User: The target is the DUF2958 domain-containing protein from Acidobacteriota.
Target sequence: MSELLPEKLKIALPKISAQDGSKNPTVFAVFQFPLSGWIWFVTEADSYEDDICFFGYVVGLEREWGYFCLSELESVDIEGVRVRRDVDHVQRPLSECLQKYGLVEN
The binder is a minibinder of 83 residues.
Starting design: MKPEDVIKEAKKIFSEGKSPEERYEKSFEALKFVLEELGINDPKLIKSAINYLESRRPFVERGFSSKQSFYIVLGYIEKKLEQ

Predicted starting complex, target first:
């Protein structure tokens, strides 16, 4: 069972490129790695081989849009700590997510 | 060297790799540089960082970039220094 990609989320996520025209796409899931403060704001997903490939806005040492796969995230393990999904996330625009997490730049 | 300058130089070392495989090998060189420059001798921290980078090898072999994995390790070290 994947705690990062429950069935309801997998069904809800639009296919990659579905939000290409949006300057403020809807974020369907937020993943966090607490030991380094990394946050993934997931906007789209597609099947890729026997994996799921996400597209989203990644905030870590830099802020960038990018692709990252479910298996890659599920394998993160430092000190026994793993990537977690924000179970309280409600679908909302990226700008609201950035405000909620204190990531708005002035 | 300040920690932020050490991190900046580590990113530079990583980016000098000309291929995904070369950048992955550079990530170990950059990690060694960070640990040495910051005087980190904690064996648990060192083991955790190295083990994580080694665990990324199968993904690099599948064609995945190692940038995110390397930056996660840098972030982990940065957070440890703030504590």
């Amino acid at each position: 069972m994947s705690e990062l990609l429950p069935e309801k989320l997998k069904i809800a996520l639009p296919k990659i490129s579905a939000q290409d025209g949006s300057k403020n796409p809807t974020v369907f899931a937020v993943f966090q790695f607490p030991l380094s403060g990394w946050i993934w704001f997931v906007t789209e997903a597609d099947s890729y081989e026997d994996d799921i490939c996400f597209f989203g806005y990644v905030v870590g040492l830099e802020r960038e849009w990018g692709y990252f796969c479910l298996s890659e995230l599920e394998s993160v393990d430092i000190e026994g700590v793993r990537v977690r999904r924000d179970v309280d996330h409600v679908q909302r625009p990226l700008s609201e997510c950035l405000q909620k997490y204190g990531l708005v730049e002035n | 060297m300040k920690p932020e300058d050490v991190i900046k130089e580590a990113k530079k070392i990583f980016s000098e790799g000309k291929s995904p495989e070369e950048r992955y090998e550079k990530s170990f060189e950059a990690l060694k540089f960070v640990l040495e420059e910051l005087g980190i001798n904690d064996p648990k921290l060192i083991k955790s960082a190295i083990n994580y980078l080694e665990s990324r090898r199968p993904f690099v072999e599948r064609g995945f970039s190692s940038k995110q994995s390397f930056y996660i390790v840098l972030g982990y070290i940065e957070k440890k220094l703030e504590q």
Every structure and binding outcome we discuss is a computed prediction, not a laboratory measurement. Tag the first mutant, threonine in place of Gln68, as better, worse or tie.

Model: Worse, by prediction, so the starting design remains the best design so far. Gln68 sits in the binder's fourth helix, where it packs against the target's strand residues Trp38 and Trp40 and hydrogen-bonds to Trp40. Thr68 has no reliably predicted placement, so none of those contacts can be counted on. A likely reason is that threonine is too short to replace glutamine's reach.

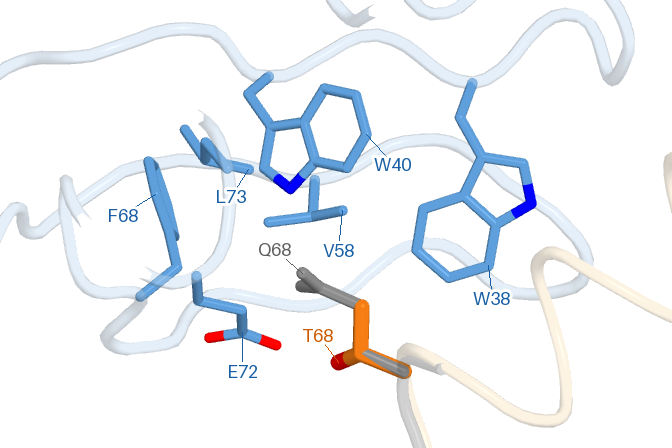
Threonine in place of Gln68, with the old side chain in gray, the new one in orange, and the target's Trp38, Trp40, Val58, Phe68, Glu72 and Leu73 in blue. Throughout, dashed lines are the polar contacts of just the one model drawn; some don't hold up in repeat predictions, and the text doesn't count them.

User: Next is asparagine in place of Gly75. Is that mutation likely to strengthen binding?

Model: No, it is predicted to be neutral, and the best design so far is unchanged. Gly75, also in the fourth helix, has no side chain and only grazes the target's Ser36, Trp38 and Leu61. Asn75 packs against all three and adds a hydrogen bond to Trp38. The contacts don't explain why this brings no predicted gain; perhaps fitting the larger side chain has a cost that offsets them.

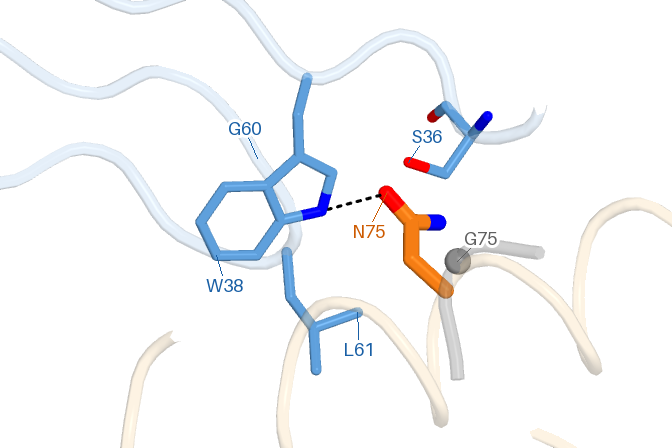
Asparagine in place of Gly75, near the target's Ser36, Trp38, Gly60 and Leu61.

User: Is serine in place of Arg56 tolerated without loss of affinity?

Model: No, some affinity is predicted to be lost, and the mutation is not kept. Arg56 is in the binder's third helix. Its long side chain packs on the target's Ser75 and hydrogen-bonds both to that residue's side chain and to its backbone. Ser56 has no confidently modelled position, so that hydrogen bonding is no longer assured. Serine is much shorter, and probably can't reach as far.

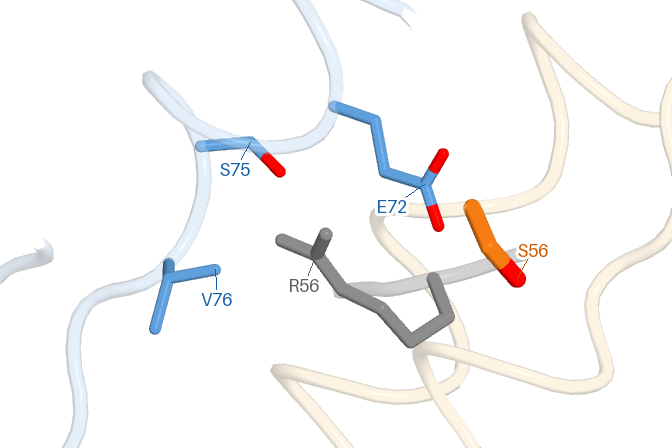
Serine in place of Arg56, near the target's Glu72, Ser75 and Val76.

User: Tag glutamine in place of Lys80: better, worse or tie?

Model: Tie, according to the predictions, so Lys80 stays. This residue is near the end of the fourth helix, where its positive charge forms a salt bridge with the target's Glu79, a loop residue. Gln80 is neutral and makes only slight contact with Glu79. Since the salt bridge disappears at no predicted cost, it probably contributes little here.

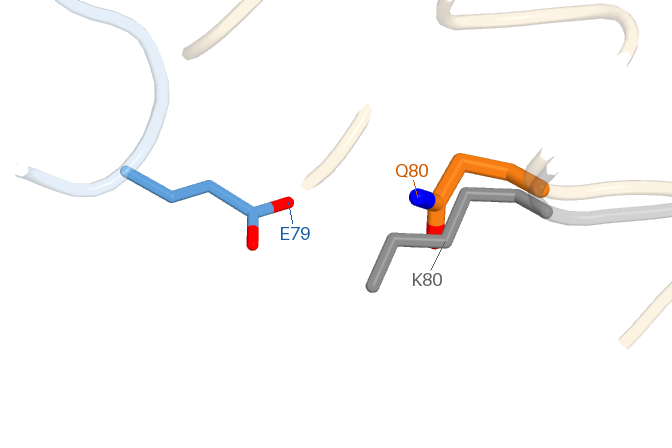
Glutamine in place of Lys80, near the target's Glu79.

User: Back to position 75, this time with serine in place of Gly75. Is it likely to strengthen binding?

Model: Yes, and by a large margin in the predictions. This mutant becomes the best design so far, so Ser75 is carried forward. Where glycine only grazed the target, the binder's Ser75 packs on Ser36 and Trp38 and hydrogen-bonds to Trp38. Asparagine made similar contacts without a gain, so contacts alone don't settle the matter. Serine's smaller size may let it make them at less cost.

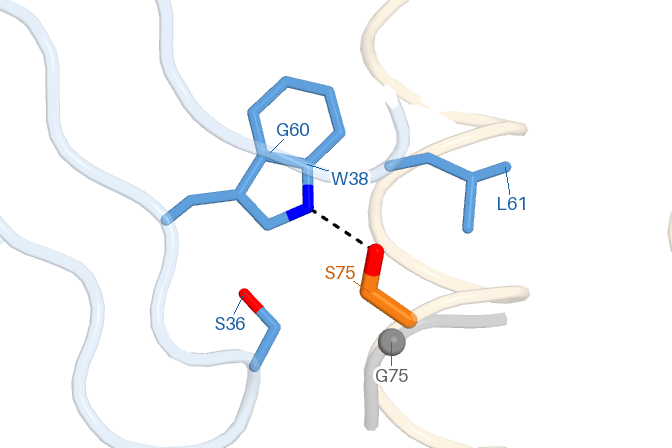
Serine in place of Gly75, near the target's Ser36, Trp38, Gly60 and Leu61.

User: Is histidine in place of Phe59 tolerated without loss of affinity?

Model: Yes, affinity is predicted to be about the same, though with no gain the best design so far keeps Phe59. That phenylalanine, in the third helix, packs on the target's Ser71, Glu72 and Ser75. His59 makes only light contact with Ser71. Elsewhere, the binder's Arg56 and Phe64 lose some contacts, while its Gln68 gains packing and a hydrogen bond with Glu72. Those gains may offset the losses.

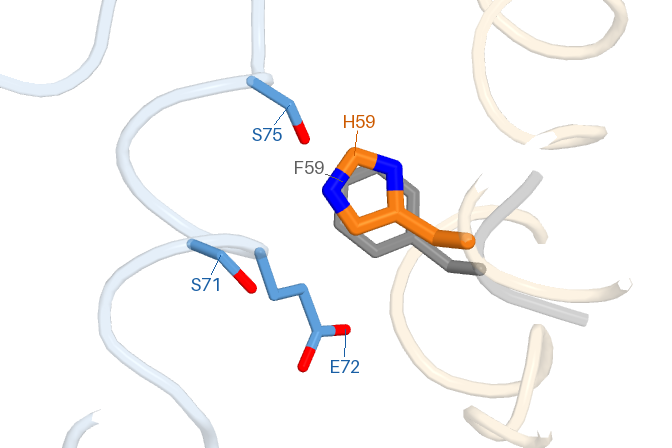
Histidine in place of Phe59, near the target's Ser71, Glu72 and Ser75.

User: Tag valine in place of Ile72: better, worse or tie?

Model: Worse, and the predicted drop is large; Ile72 stays. It lies in the fourth helix and packs against a greasy, aromatic patch of the target: Phe33, Trp38 and Trp40. Val72 still packs on Phe33 and Trp38 but loses Trp40. Valine is one carbon smaller, so it probably fills this patch less well. A new salt bridge between the binder's Lys67 and the target's Glu62 doesn't make up for it.

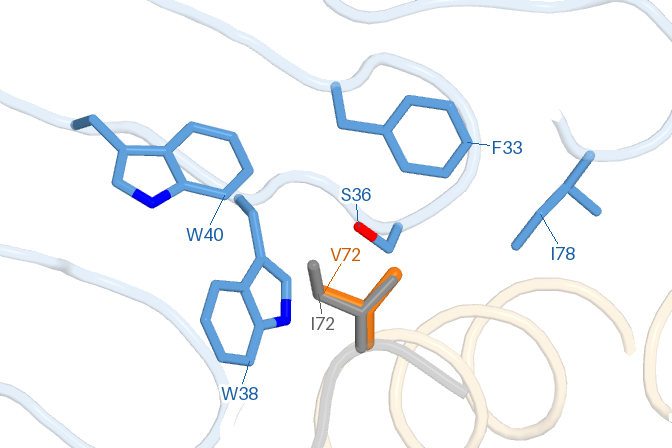
Valine in place of Ile72, near the target's Phe33, Ser36, Trp38, Trp40 and Ile78.

User: And leucine in place of Ile72? Is it likely to strengthen binding?

Model: Yes, it is predicted to bind better, and Leu72 joins Ser75 in the best design so far. Leu72 packs on the same three aromatic residues, Phe33, Trp38 and Trp40. Leucine and isoleucine are equally large and greasy but differently branched, so leucine's shape may simply suit the patch better. The contact pattern itself shows no difference.

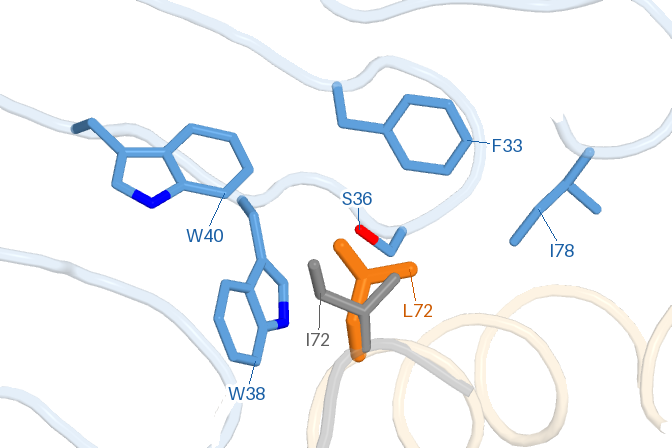
Leucine in place of Ile72, near the target's Phe33, Ser36, Trp38, Trp40 and Ile78.

User: Is lysine in place of Pro58 tolerated without loss of affinity?

Model: No, the predictions show a loss, and Pro58 is kept. Position 58 is in the third helix and has no steady contact with the target, either as proline or as lysine. The one recorded change is elsewhere: the binder's Ser75 no longer packs on the target's Ser36. That is a thin basis for an explanation, so the cause remains open.

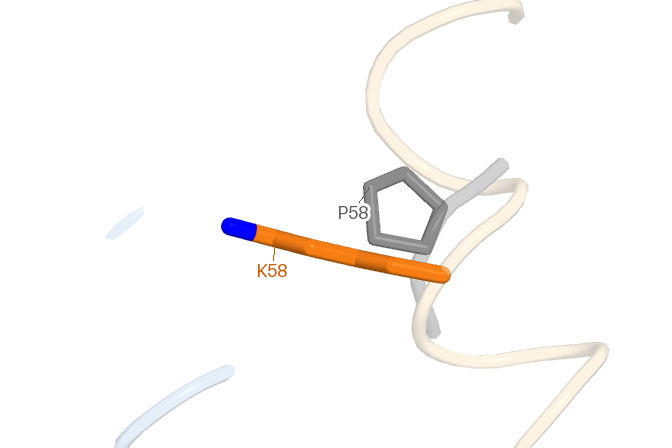
Lysine in place of Pro58, with no target residue close enough to be drawn.

User: Tag arginine in place of Tyr76: better, worse or tie?

Model: Worse, by prediction, so Tyr76 stays. This fourth-helix tyrosine packs on the target's Leu35, Ile78 and Glu79, and hydrogen-bonds to Glu79. Arg76 gains a salt bridge with Glu79 and a hydrogen bond to the backbone of Leu35, but no longer packs on Ile78. Arg56 of the binder also loses contacts with Glu72 and Ser75. Swapping an aromatic ring for a charged chain probably gives up greasy contact that the salt bridge doesn't repay.

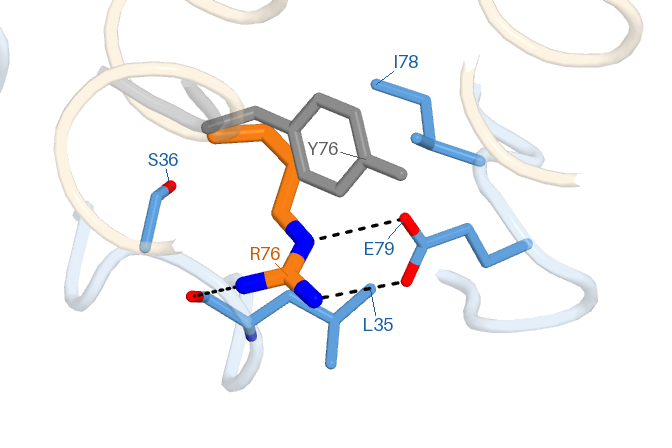
Arginine in place of Tyr76, near the target's Leu35, Ser36, Ile78 and Glu79.

User: Is alanine in place of Leu72 likely to strengthen binding?

Model: No, it is predicted to weaken it badly, and Leu72 remains. Leucine packs on the target's Phe33, Trp38 and Trp40, while Ala72 has no dependable placement against them. Alanine is greasy but very small, so it most likely leaves the aromatic patch poorly covered. The large predicted loss with valine fits the same idea.

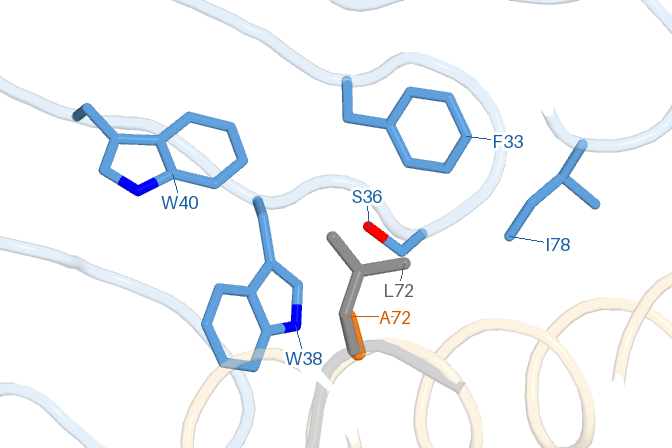
Alanine in place of Leu72, near the target's Phe33, Ser36, Trp38, Trp40 and Ile78.

User: Is asparagine in place of Ser75 tolerated without loss of affinity?

Model: No, a large loss of affinity is predicted, and Ser75 is retained. Asn75 keeps serine's packing on the target's Ser36 and Trp38 and its hydrogen bond to Trp38, and even adds packing on Leu61. The contact list therefore doesn't explain the drop. It does agree with the earlier comparisons, in which asparagine only matched glycine while serine far surpassed it. Asparagine's extra bulk is a possible cause.

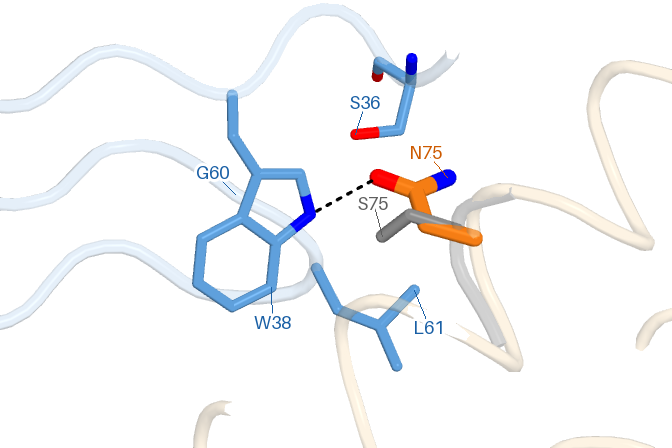
Asparagine in place of Ser75, near the target's Ser36, Trp38, Gly60 and Leu61.

User: Tag glycine in place of Ser75, now that Leu72 is present: better, worse or tie?

Model: Worse, in the predictions, so serine stays. Gly75 only grazes the target's Ser36 and Leu61, and the hydrogen bond to Trp38 is gone, as expected when the polar side chain is removed. The binder's Gln68 also loses its hydrogen bond to Trp40. Leu45 and Ser48 of the binder gain packing on Glu79, but this doesn't compensate.

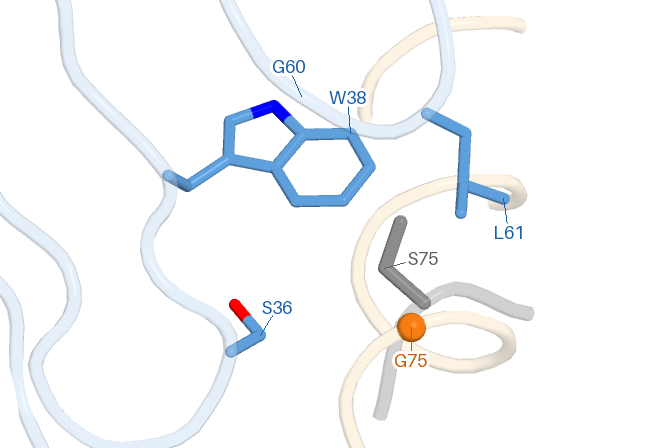
Glycine in place of Ser75, near the target's Ser36, Trp38, Gly60 and Leu61.

User: Is histidine in place of Leu74 likely to strengthen binding?

Model: No, it is predicted to weaken it a great deal, and Leu74 is kept. Leu74, in the fourth helix, packs on the target's loop residue Leu61, one greasy side chain against another. His74 has no steady contact with the target. Histidine is more polar, which probably makes it a poor partner for Leu61. A salt bridge gained between the binder's Lys67 and Glu62 doesn't rescue the mutant.

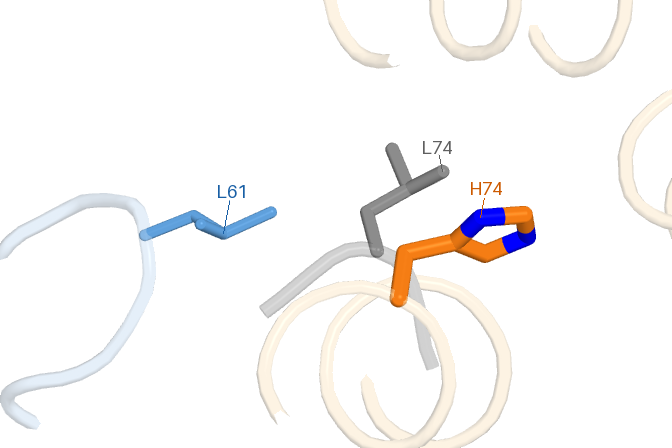
Histidine in place of Leu74, near the target's Leu61.

User: Is glutamate in place of Leu72 tolerated without loss of affinity?

Model: No, affinity is predicted to fall, and Leu72 stays. Glu72 of the binder still packs on the target's Phe33 and Trp38 and gains packing and a hydrogen bond with Ser36, but it loses Trp40. The binder's Gln68 loses its hydrogen bond to Trp40 as well. A negative charge is probably unwelcome against such a greasy patch.

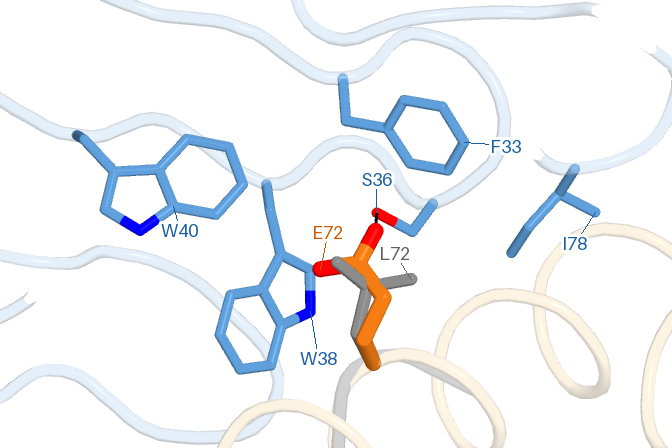
Glutamate in place of Leu72, near the target's Phe33, Ser36, Trp38, Trp40 and Ile78.

User: Tag tyrosine in place of Phe59: better, worse or tie?

Model: Worse, with a large predicted loss, so Phe59 remains. Tyr59 still packs on the target's Ser71 and Glu72, and it gains hydrogen bonds to the backbone of Ser71 and to Ser75. Against that, the binder's Arg56 stops packing on the target's Ser75, and the binder's Ser75 stops packing on Ser36. These shifts don't clearly account for so large a drop. The added hydroxyl may fit poorly, but that is only a guess.

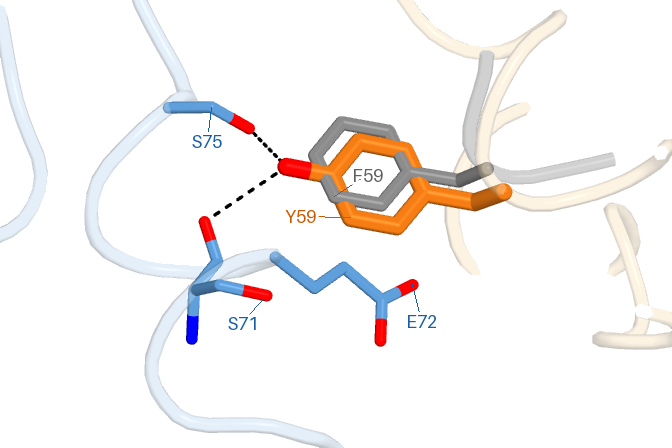
Tyrosine in place of Phe59, near the target's Ser71, Glu72 and Ser75.

User: Is glutamine in place of Arg56 likely to strengthen binding?

Model: Yes, a gain is predicted, and Gln56 joins Leu72 and Ser75 in the best design so far. Arg56 packs on the target's Ser75 and hydrogen-bonds to it and to the backbone of Glu72 and Ser75. Gln56 keeps only the hydrogen bond to Ser75's side chain. Meanwhile, the binder's Leu45 packs on Glu79 and hydrogen-bonds to it through its own backbone. Glutamine has no charge to bury, which may help, but the contacts at position 56 alone would not suggest a gain.

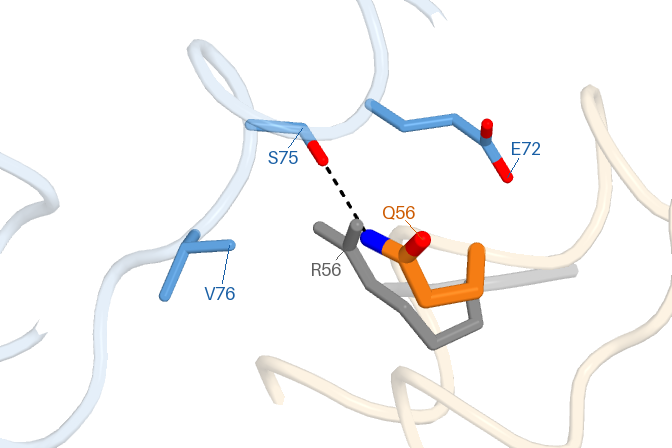
Glutamine in place of Arg56, near the target's Glu72, Ser75 and Val76.

User: Is arginine in place of Lys11 tolerated without loss of affinity?

Model: Yes, it is tolerated, with predicted affinity about unchanged, and the best design so far keeps Lys11. In the binder's first helix, Lys11 packs on the target's Leu61 and forms a salt bridge with Glu62. Arg11 does both as well. The two side chains are both long and positively charged, so a tie is unsurprising.

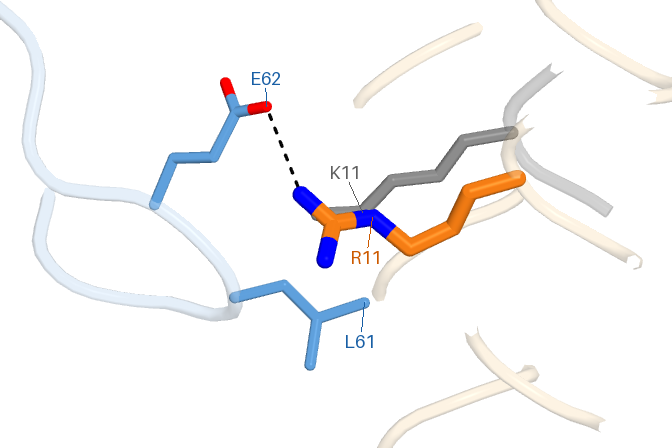
Arginine in place of Lys11, near the target's Leu61 and Glu62.

User: Tag tryptophan in place of Lys11: better, worse or tie?

Model: Worse, and by a wide predicted margin; Lys11 stays. Trp11 makes no steady contact with the target, so both the packing on Leu61 and the salt bridge with Glu62 are lost. The binder's Tyr71 and Leu74 also lose packing on Glu62 and Leu61. Tryptophan is bulky and uncharged, so it can't replace lysine's pairing with Glu62, and it may disturb its neighbours.

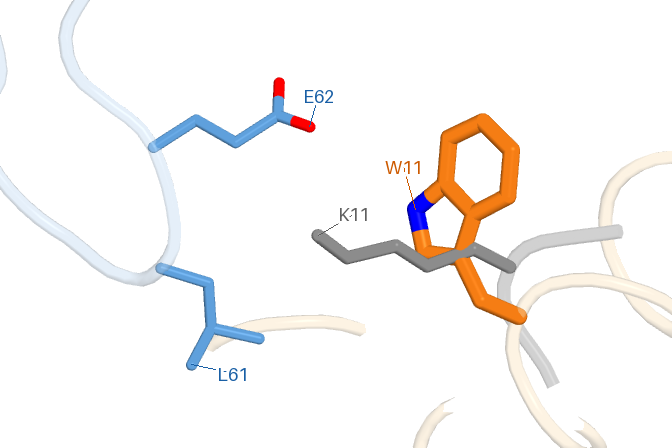
Tryptophan in place of Lys11, near the target's Leu61 and Glu62.

User: Which design stands as the overall best, and what is its sequence?

Model: It is the starting design with three mutations: glutamine in place of Arg56, leucine in place of Ile72 and serine in place of Gly75. It is predicted to bind far better than the start.
Final design: MKPEDVIKEAKKIFSEGKSPEERYEKSFEALKFVLEELGINDPKLIKSAINYLESQRPFVERGFSSKQSFYLVLSYIEKKLEQ

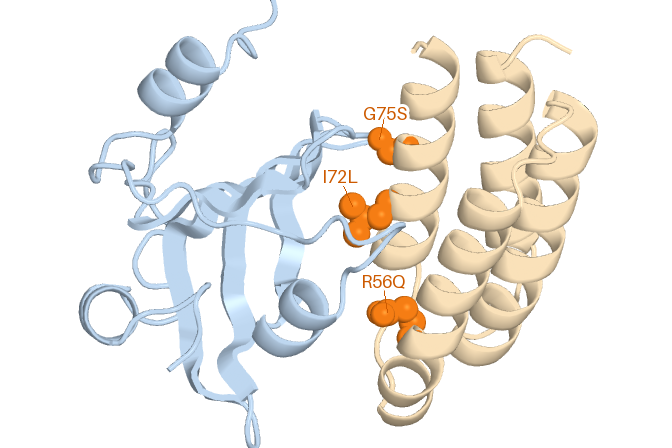
The whole final complex, with the target in pale blue, the binder in pale orange, and the side chains that differ from the start as orange spheres.

User: So what does this target want from a binder?

Model: The predictions favor a fourth helix that covers the target's Phe33, Trp38 and Trp40 with a large, greasy side chain at position 72. Leucine is preferred there over isoleucine, while valine, alanine and glutamate all lose ground. Beside it, position 75 favors a small polar side chain: serine is predicted to beat both glycine and asparagine. Position 68 favors glutamine, which reaches Trp38 and Trp40, over the shorter threonine.

Around the target's Leu61 and Glu62, the predictions favor greasy Leu74 over histidine, and a long positive side chain at position 11, where lysine and arginine are equivalent and tryptophan is costly. Near Ile78 and Glu79, aromatic Tyr76 is favored over arginine, while the charge of Lys80 appears dispensable.

On the third helix, facing the target's Ser71, Glu72 and Ser75, position 56 favors glutamine over arginine, and arginine over serine, which points to a polar side chain with some reach. Phe59 is best left alone: histidine only ties, and tyrosine is predicted to be much worse despite its extra hydrogen bonds. Pro58 is also worth keeping, though the contacts don't show why.

What to avoid, then, is shrinking or charging the side chain at position 72, adding bulk at position 75, and trusting a longer contact list by itself. Asn75 and Tyr59 both gained contacts without any predicted benefit. The binder's Tyr52, Lys67 and Tyr71 also touch the target, but no mutation tested them, so their importance remains open.